Mutating an antibody Fv against a Corynebacterium DUF3562 domain-containing protein

The target was a DUF3562 domain-containing protein from Corynebacterium: MANNIDFSIIREHALRNIREDLLTEYAGKYDALEINDAFDAVLRAHKNSAVVEDFVPVLVEAEMRDRLREGDLFPAPAAA

The starting Fv, numbered sequentially along its heavy (H:) and light (L:) chains, was: VH: QITLKESGPTLVKPTQTLTLTCTVSGFSVSEVHVHWIRQPPGKALEWLGVIDWDDDKRYNAAFMSRLTITKDNSKNQVVLTMNNMDPVDTATYYCARGWVSWPTFGYWGQGTLVTVSS VL: DIQMTQSPSSLSASVGDRVTITCKASQDISKYLAWYQQKPGKAPKLLIYDASTRFTGVPDRFSGSGYGTDFTFTISSLQPEDIATYFCQQDYNHTPTFGQGTKLEIK

Modelled complex:
């Protein structure tokens, strides 16, 4: 496992790459600021609830792609 | 609209403590990271430190012995405290928000010049 | 800390010229480099992040390239309003560091 490797940097780079991919893929459908604001909100929610931080990038990408496909970047919390 | 604005004294005497306040609007300080960065006249920018949305803090090692960053969620403010000021600390001080929580700084305050002089 | 070295330290060019500024990192920083414009008396303004991606609202004449340690910033056709100091910043790790800047003047 990580000895001198800072896994927080690795996770941040993964998240940064996911964010960039989404910004590129959805350019023209959403403003970049909207995508970034939604991304940060999703990221904060998963960081607050995460049992295993290494899964945060996968969970953030999955939720962001769901929101982007549905056209609802800022769903009401606890709506269900 | 995200905005940041620095306020505090513009003149400080050597050995005194500097206290600067960054007022953030457009987001809550409980939802963002806020950084402090300074620029001595005619010189490069120096990153001082950050306070995360969840109150975690990191400081530049060169300053950490005399630097404190705190925040007040109810006022939407972040406070920089720097002890034992010296004339070499004369600089324009900025608060900034990182581009979506990484330290690429898309949103900056206007900056405030702090002069340290006897 | 990761040290960022810019060249040249100053540059004089005419309106319409292509301007190129370079930035070198003391270690591999992948693509994690940003470029800023700072006009006198103003806060820095982000132009480019991730080496080559333009920030929102930045004109097409500003571009960036590079990977690893060697990065380039280009203004394709210099405009009078581009008088400023330009500097790079690495955001590879938790301690961002900045280049000393390149002062750009119009002939």
């Amino acid at each position: 496992m990580a000895n001198n490797i800072d896994f927080s940097i690795i996770r941040e780079h993964a998240l940064r790459n996911i964010r960039e991919d989404l910004l590129t893929e959805y350019a023209g459908k959403y403003d970049a600021l909207e995508i970034n604001d939604a991304f940060d909100a999703v990221l904060r929610a998963h960081k607050n609830s995460a049992v295993v931080e290494d899964f945060v990038p996968v969970l953030v990408e999955a939720e962001m792609r769901d929101r982007l496909r549905e056209g609802d970047l800022f769903p009401a919390p606890a709506a269900a | 609209q995200i905005t940041l604005k620095e306020s505090g004294p513009t003149l400080v005497k050597p050995t005194q403590t500097l206290t600067l306040t960054c007022t953030v609007s457009g987001f809550s300080v409980s939802e963002v990271h806020v950084h402090w960065i300074r620029q001595p006249p005619g010189k490069a920018l120096e990153w001082l430190g950050v306070i995360d949305w969840d109150d975690d803090k990191r400081y530049n090692a060169a300053f950490m012995s005399r630097l404190t960053i705190t925040k007040d969620n109810s006022k939407n403010q972040v406070v920089l405290t720097m002890n034992n000021m010296d004339p070499v600390d004369t600089a324009t001080y900025y608060c900034a928000r990182g581009w979506v929580s990484w330290p690429t700084f898309g949103y900056w305050g206007q900056g405030t010049l702090v002069t340290v002089s006897s | 800390d990761i040290q960022m070295t810019q060249s040249p330290s100053s540059l004089s060019a005419s309106v319409g010229d292509r301007v190129t500024i370079t930035c070198k990192a003391s270690q591999d920083i992948s693509k994690y480099l940003a470029w800023y414009q700072q006009k006198p008396g103003k806060a820095p303004k982000l132009l480019i992040y991730d080496a080559s991606t333009r920030f929102t609202g930045v004109p097409d004449r500003f571009s960036g390239s590079g990977y690893g340690t060697d990065f380039t910033f280009t203004i394709s056709s210099l405009q009078p309003e581009d008088i400023a100091t330009y500097f790079c910043q690495q955001d590879y790790n938790h301690t961002p560091t900045f280049g000393q800047g390149t002062k750009l003047e119009i002939k």

All structures and outcomes here were computed, and none was measured in an experiment.

The first mutant was H:V100K, in CDR-H3. The valine lay against target residues R19, N36 and D40 (target residues carry no prefix), with a backbone hydrogen bond to R19. In the prediction it came out behind the starting design, which remained the incumbent. No reliable pose emerged, perhaps because a positive charge sat poorly beside R19.

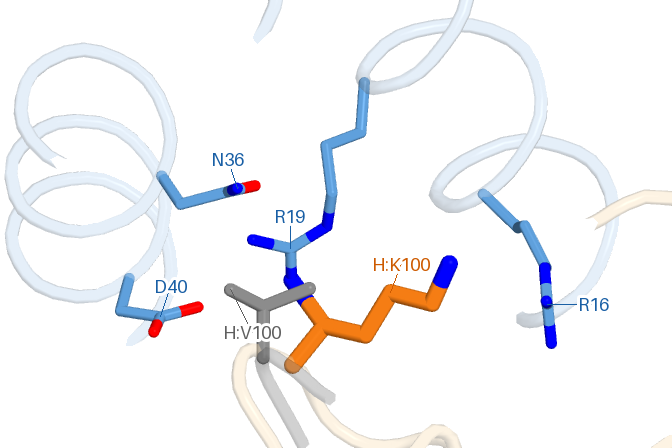
H:V100K near R19, N36 and D40, with the old side chain gray, the new one orange and target residues blue. These views use one predicted model apiece and draw its polar contacts as dashes; only those that persist from model to model count as bonds in the text.

L:N93D changed a CDR-L3 asparagine that only grazed I9. The mutant came out level with the incumbent and was not kept. Aspartate grazed I9 too, its charge apparently finding no partner.

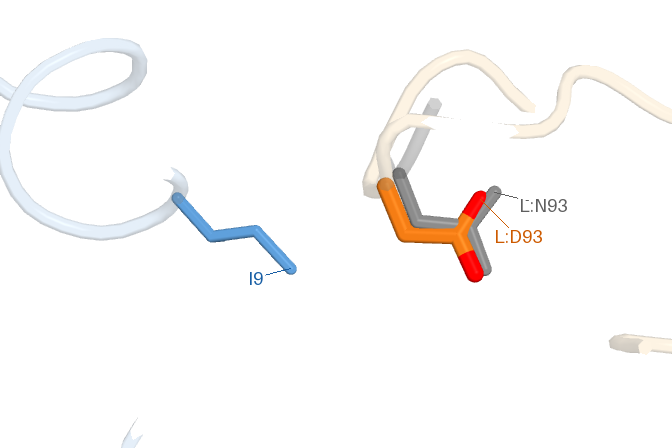
L:N93D beside I9.

L:N93W replaced the same asparagine, at the edge of I9, with tryptophan. The prediction put it behind. The Fv could not be placed with confidence, suggesting that this position accepted a small side chain more readily than a bulky ring.

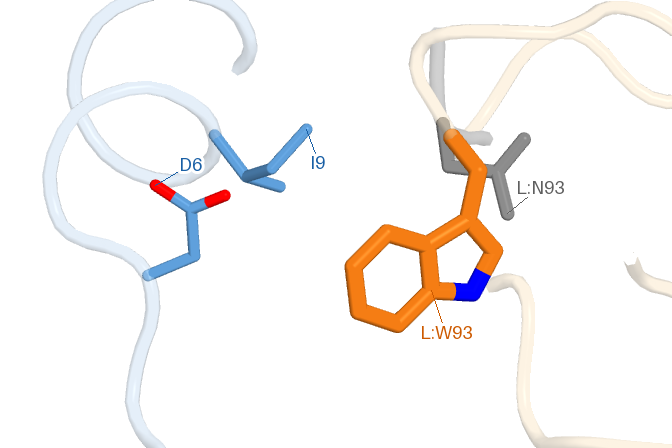
L:N93W with D6 and I9.

H:V100R returned to the valine that touched R19, N36 and D40. This mutant came out behind, with no dependable pose. As with lysine, a long cationic side chain probably clashed with or repelled the nearby target arginines, despite the acidic D40.

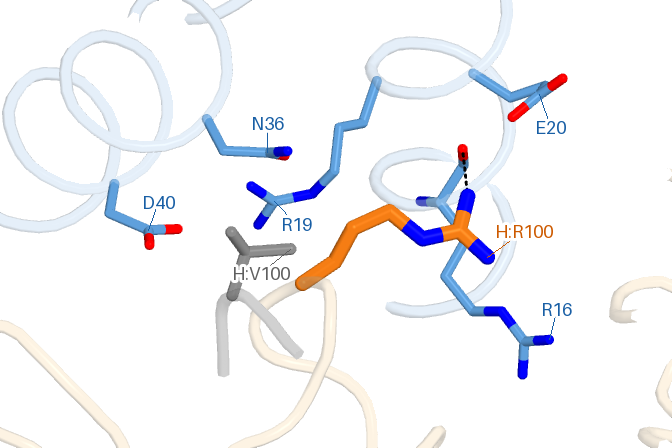
H:V100R among R16, R19, E20, N36 and D40.

H:W99H, H:T104Q, L:D50R and L:H94K were tried together. In CDR-H3, H:W99 had rested on N36 and H:T104 had brushed R16. L:D50 had formed a salt bridge with R16 while lying near the like-charged E20, and L:H94 had hydrogen-bonded to S8. The combination fell behind in the prediction. Its pose was uncertain, and no single mutation could be blamed.

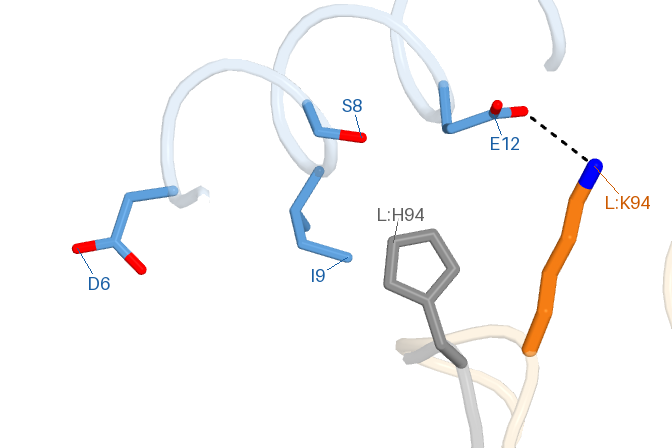
L:H94K with D6, S8, I9 and E12.

H:D56E lengthened a CDR-H2 acid that had no lasting contact with the target. The predicted result was about even, and the incumbent stayed. Glutamate also made no lasting contact, although elsewhere H:W99 reached R19 and H:W102 reached I9.

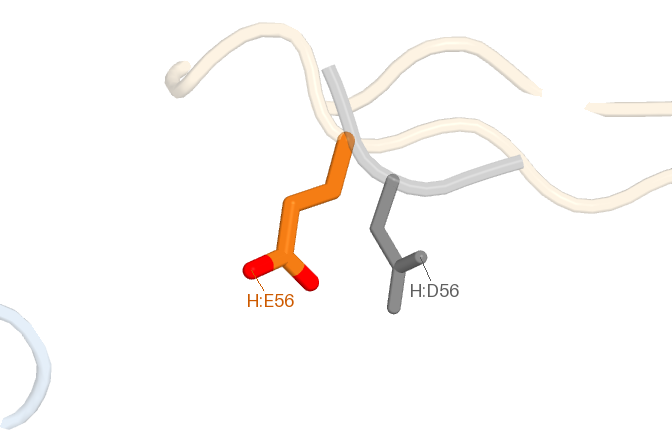
H:D56E, with no target residue near enough to draw.

H:W102A removed a CDR-H3 ring that lay against R16. The mutant came out behind and had no trustworthy pose. A lone methyl group may have been too little to support this part of the loop against the target.

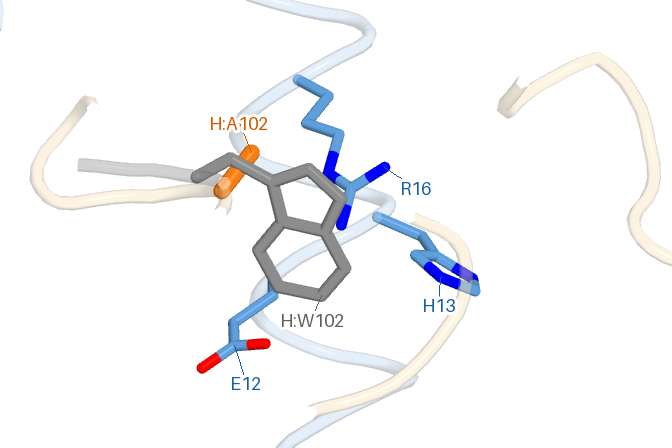
H:W102A with E12, H13 and R16.

L:D91Y replaced a CDR-L3 aspartate that was salt-bridged to R16. It finished level in the prediction and was set aside. The tyrosine made a backbone hydrogen bond with R16, while H:R97 gained a salt bridge to D37, H:W99 met L33 and H:V100 gained a backbone hydrogen bond to D40. These may have offset the lost charge pair.

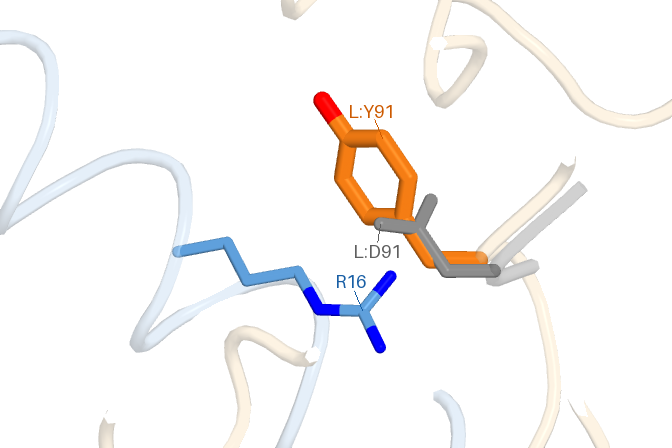
L:D91Y beside R16.

The next mutant combined H:E31D, H:V100L, H:T104Y and L:N93D. H:E31, in CDR-H1, had held R44 through packing and a backbone hydrogen bond, and H:V100 had touched R19, N36 and D40. H:T104 and L:N93 had only skimmed R16 and I9, respectively. The mutant came out far ahead in the prediction and became the incumbent, with all four mutations carried forward.

H:D31 added a salt bridge to R44. H:L100 lay against D40, L43 and R44, with backbone hydrogen bonds to R19 and D40, while H:Y104 and L:D93 remained marginal. Elsewhere H:W99 spread onto L33 and D40, and H:S101 hydrogen-bonded to E12. Leucine's reach to the nonpolar L43 and the new charge pair were plausible contributors, but this mutant could not separate them.

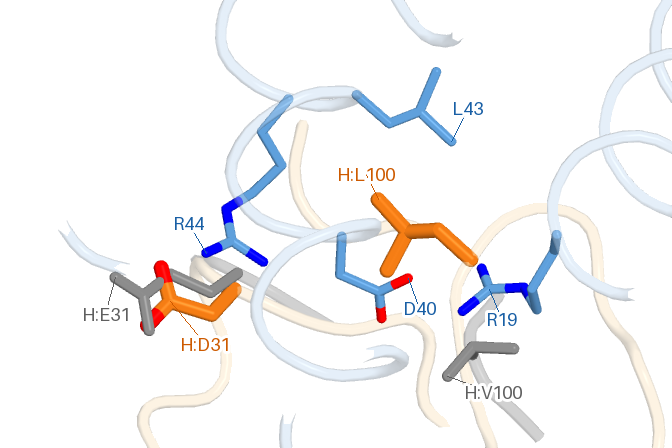
H:V100L and H:E31D with R19, D40, L43 and R44, the old binder laid onto the new pose.

H:W53K replaced a CDR-H2 tryptophan lying across R44, K47 and N48. The prediction left it far behind the new incumbent, without a credible pose. Lysine probably gave up a broad packing surface while bringing positive charge to an already basic patch.

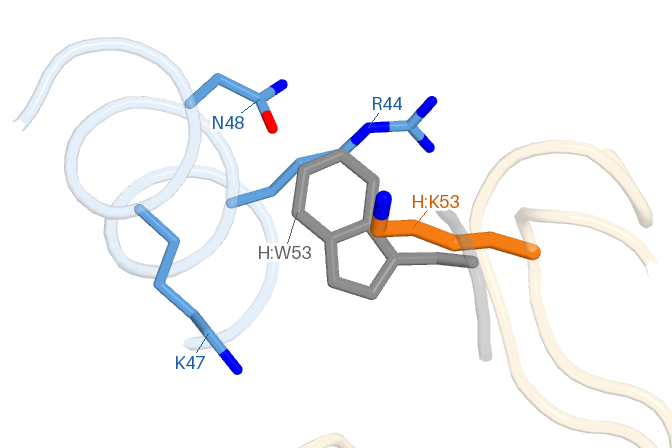
H:W53K with R44, K47 and N48.

H:W102T changed a tryptophan that by then touched R16, R19, L23 and N36 and hydrogen-bonded to E20. It came out ahead and was adopted. Threonine packed only on R19, H:W99 gained D37, and L:K31 lost a salt bridge to E20. These contacts did not readily explain the gain. A small branched residue may have let the loop settle while offering more than alanine, though alanine had been tested in a different background.

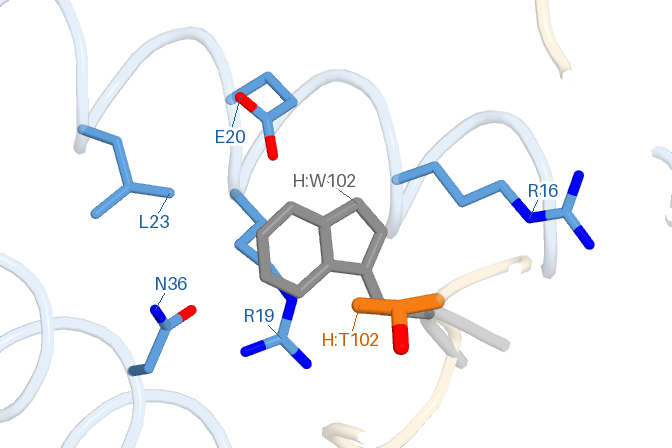
H:W102T among R16, R19, E20, L23 and N36.

H:L100A shortened the leucine that rested on D40, L43 and R44. This mutant landed far behind in the prediction. Alanine kept the backbone hydrogen bonds to R19 and D40 but none of the packing. H:D31 also loosened on R44 and H:W53 left K47, and new contacts such as an H:R97 salt bridge to D37 did not compensate. The leucine side chain itself therefore seemed important.

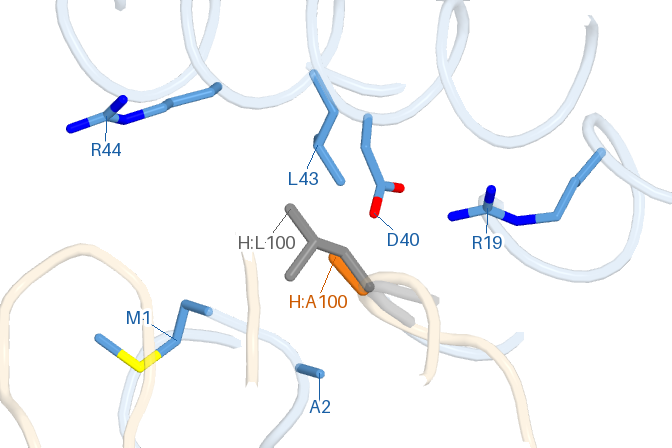
H:L100A with R19, D40, L43 and R44.

H:W53D, H:W99K, L:K31E and L:Y92L came as a set. H:W53 had covered R44, K47 and N48, and H:W99 had spanned R19, L33, N36, D37 and D40. L:K31 had brushed N17, and L:Y92 had held H13 by packing and a backbone hydrogen bond. The set came out far behind, its placement unresolved. Losing three aromatic side chains was a likely cause, though their shares were unknown.

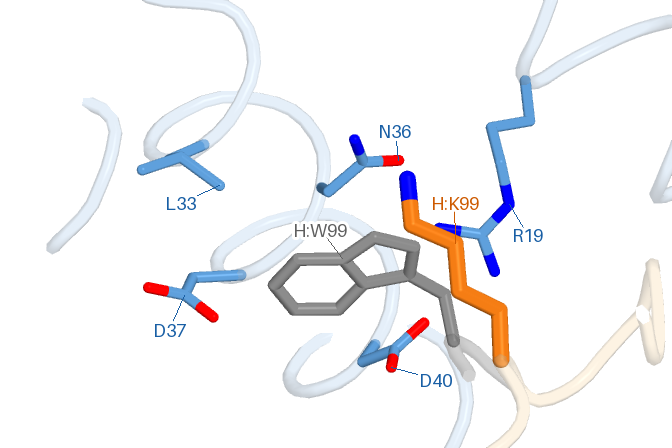
H:W99K with R19, L33, N36, D37 and D40, the mutant laid onto the earlier pose.

H:D52L put leucine in place of a CDR-H2 aspartate that made no persistent target contact. The prediction placed it ahead, and it became the incumbent. Leucine made no persistent contact either, so the contacts did not explain the result. An indirect effect on the loop carrying H:W53 was one possibility.

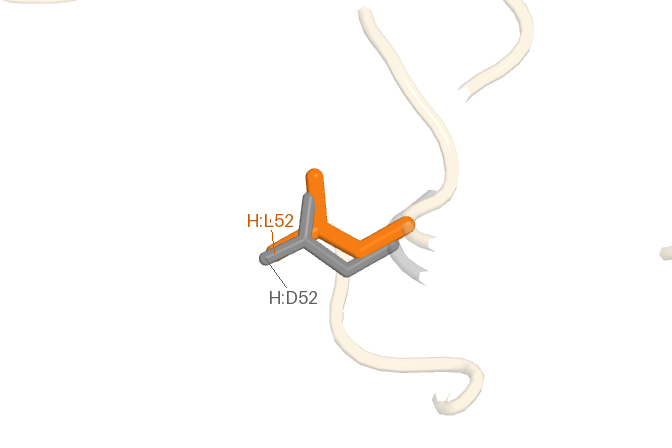
H:D52L, with no target residue close enough to show.

Another mutant joined H:W99L, L:K31E, L:Y32S and L:H94N. H:W99 had lain on R19, L33, N36, D37 and D40. In CDR-L1, L:K31 had hydrogen-bonded to N17 and L:Y32 had leaned on H13 and R16, while L:H94 in CDR-L3 had touched E12. Together they came out far behind in the prediction. No convincing pose was found, possibly because both chains lost packing at once.

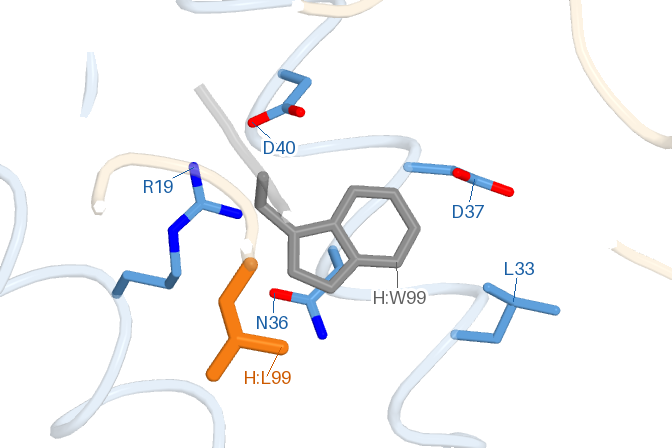
H:W99L with R19, L33, N36, D37 and D40, the mutant overlaid on the earlier pose.

H:L100V restored the original valine where leucine contacted D40, L43 and R44. The reversion came out far behind. Valine still touched D40 and L43 but missed R44, while H:W99 lost D37 and L:H94 lost E12. New bonds from H:S101 and L:D91 to R16 did not make up the difference. This isolated leucine's value in the incumbent, which probably came from its longer reach.

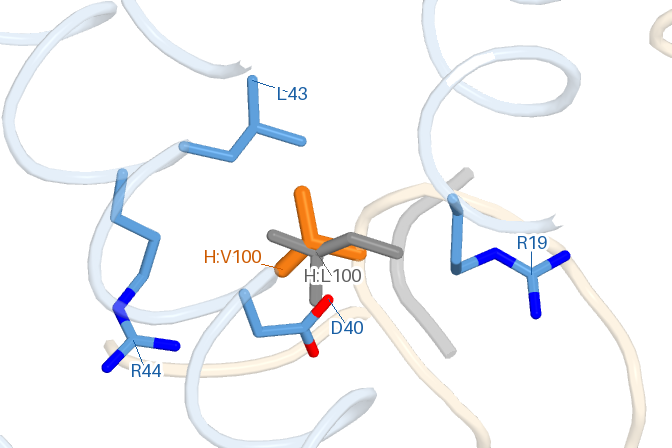
H:L100V with R19, D40, L43 and R44.

H:W99L was then made alone, at the tryptophan spanning R19, L33, N36, D37 and D40. In the prediction it ended far behind. Leucine retained R19, N36 and D40 but lost L33 and D37, suggesting that the site needed the breadth of the indole ring as well as its nonpolar character.

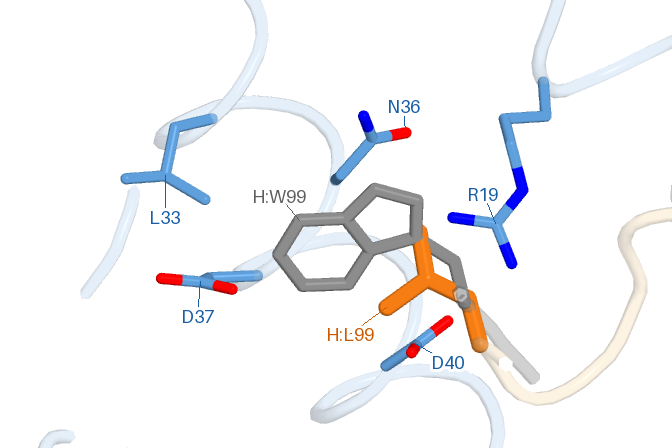
H:W99L among R19, L33, N36, D37 and D40.

H:D31L, H:L100N, H:P103G and L:S30N were introduced together. H:D31 had held R44 with a salt bridge, packing and a backbone hydrogen bond. H:L100 had contacted D40, L43 and R44, H:P103 had rested on R16, and L:S30 had lacked a steady partner. The mutant came out far behind.

The pose shifted. H:L31 stayed on R44 without the salt bridge, H:N100 moved to R19, H:G103 scarcely reached R16, and L:N30 remained unengaged. H:W99 lost L33, N36 and D37, although L:K31 and L:D91 gained salt bridges to E20 and R16, respectively. A polar residue at H:100 and a more flexible loop may have unseated CDR-H3, but the effects were not separable.

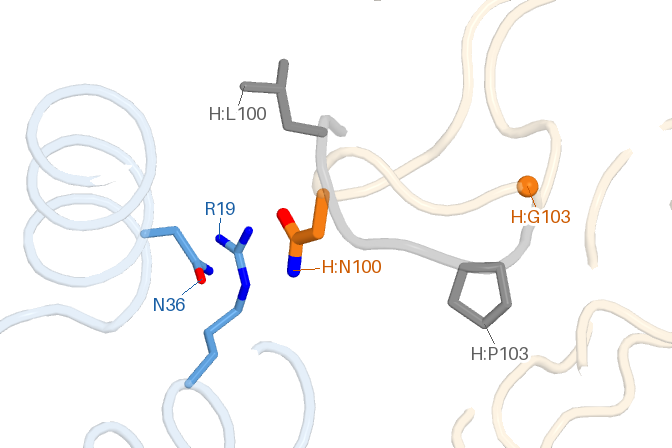
H:L100N and H:P103G with R19 and N36, the old binder laid onto the new pose.

The best design carried H:E31D, H:D52L, H:V100L, H:W102T, H:T104Y and L:N93D. It came out far ahead of the start in the prediction, with a confidently modelled interface.

Its sequence was: VH: QITLKESGPTLVKPTQTLTLTCTVSGFSVSDVHVHWIRQPPGKALEWLGVILWDDDKRYNAAFMSRLTITKDNSKNQVVLTMNNMDPVDTATYYCARGWLSTPYFGYWGQGTLVTVSS VL: DIQMTQSPSSLSASVGDRVTITCKASQDISKYLAWYQQKPGKAPKLLIYDASTRFTGVPDRFSGSGYGTDFTFTISSLQPEDIATYFCQQDYDHTPTFGQGTKLEIK

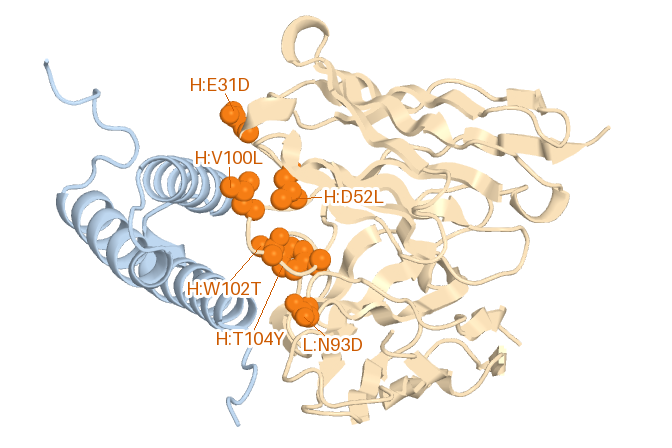
The final complex, with the target pale blue, the binder pale orange and side chains that differ from the start as orange spheres.

The predictions favored large aromatic and nonpolar side chains laid across the target's helices. The clearest needs were tryptophan at H:99, spanning R19, L33, N36, D37 and D40, and leucine at H:100, reaching D40, L43 and R44. Tryptophan at H:53 covered R44, K47 and N48. Aspartate at H:31 complemented R44, though it was never tested alone. Threonine at H:102 and leucine at H:52 were each favored for reasons the contacts left unclear. On the light chain, L:Y32 and L:Y92 lay on H13 and the framework residue L:Y49 engaged E20, but their separate contributions were unknown.

The predictions were largely indifferent to H:D56E, L:D91Y and L:N93D, and extra salt bridges did not rescue lost packing. They argued against lysine at H:53, basic or shorter side chains at H:100 and a smaller residue at H:99, and, in the starting background, against alanine at H:102 and tryptophan at L:93.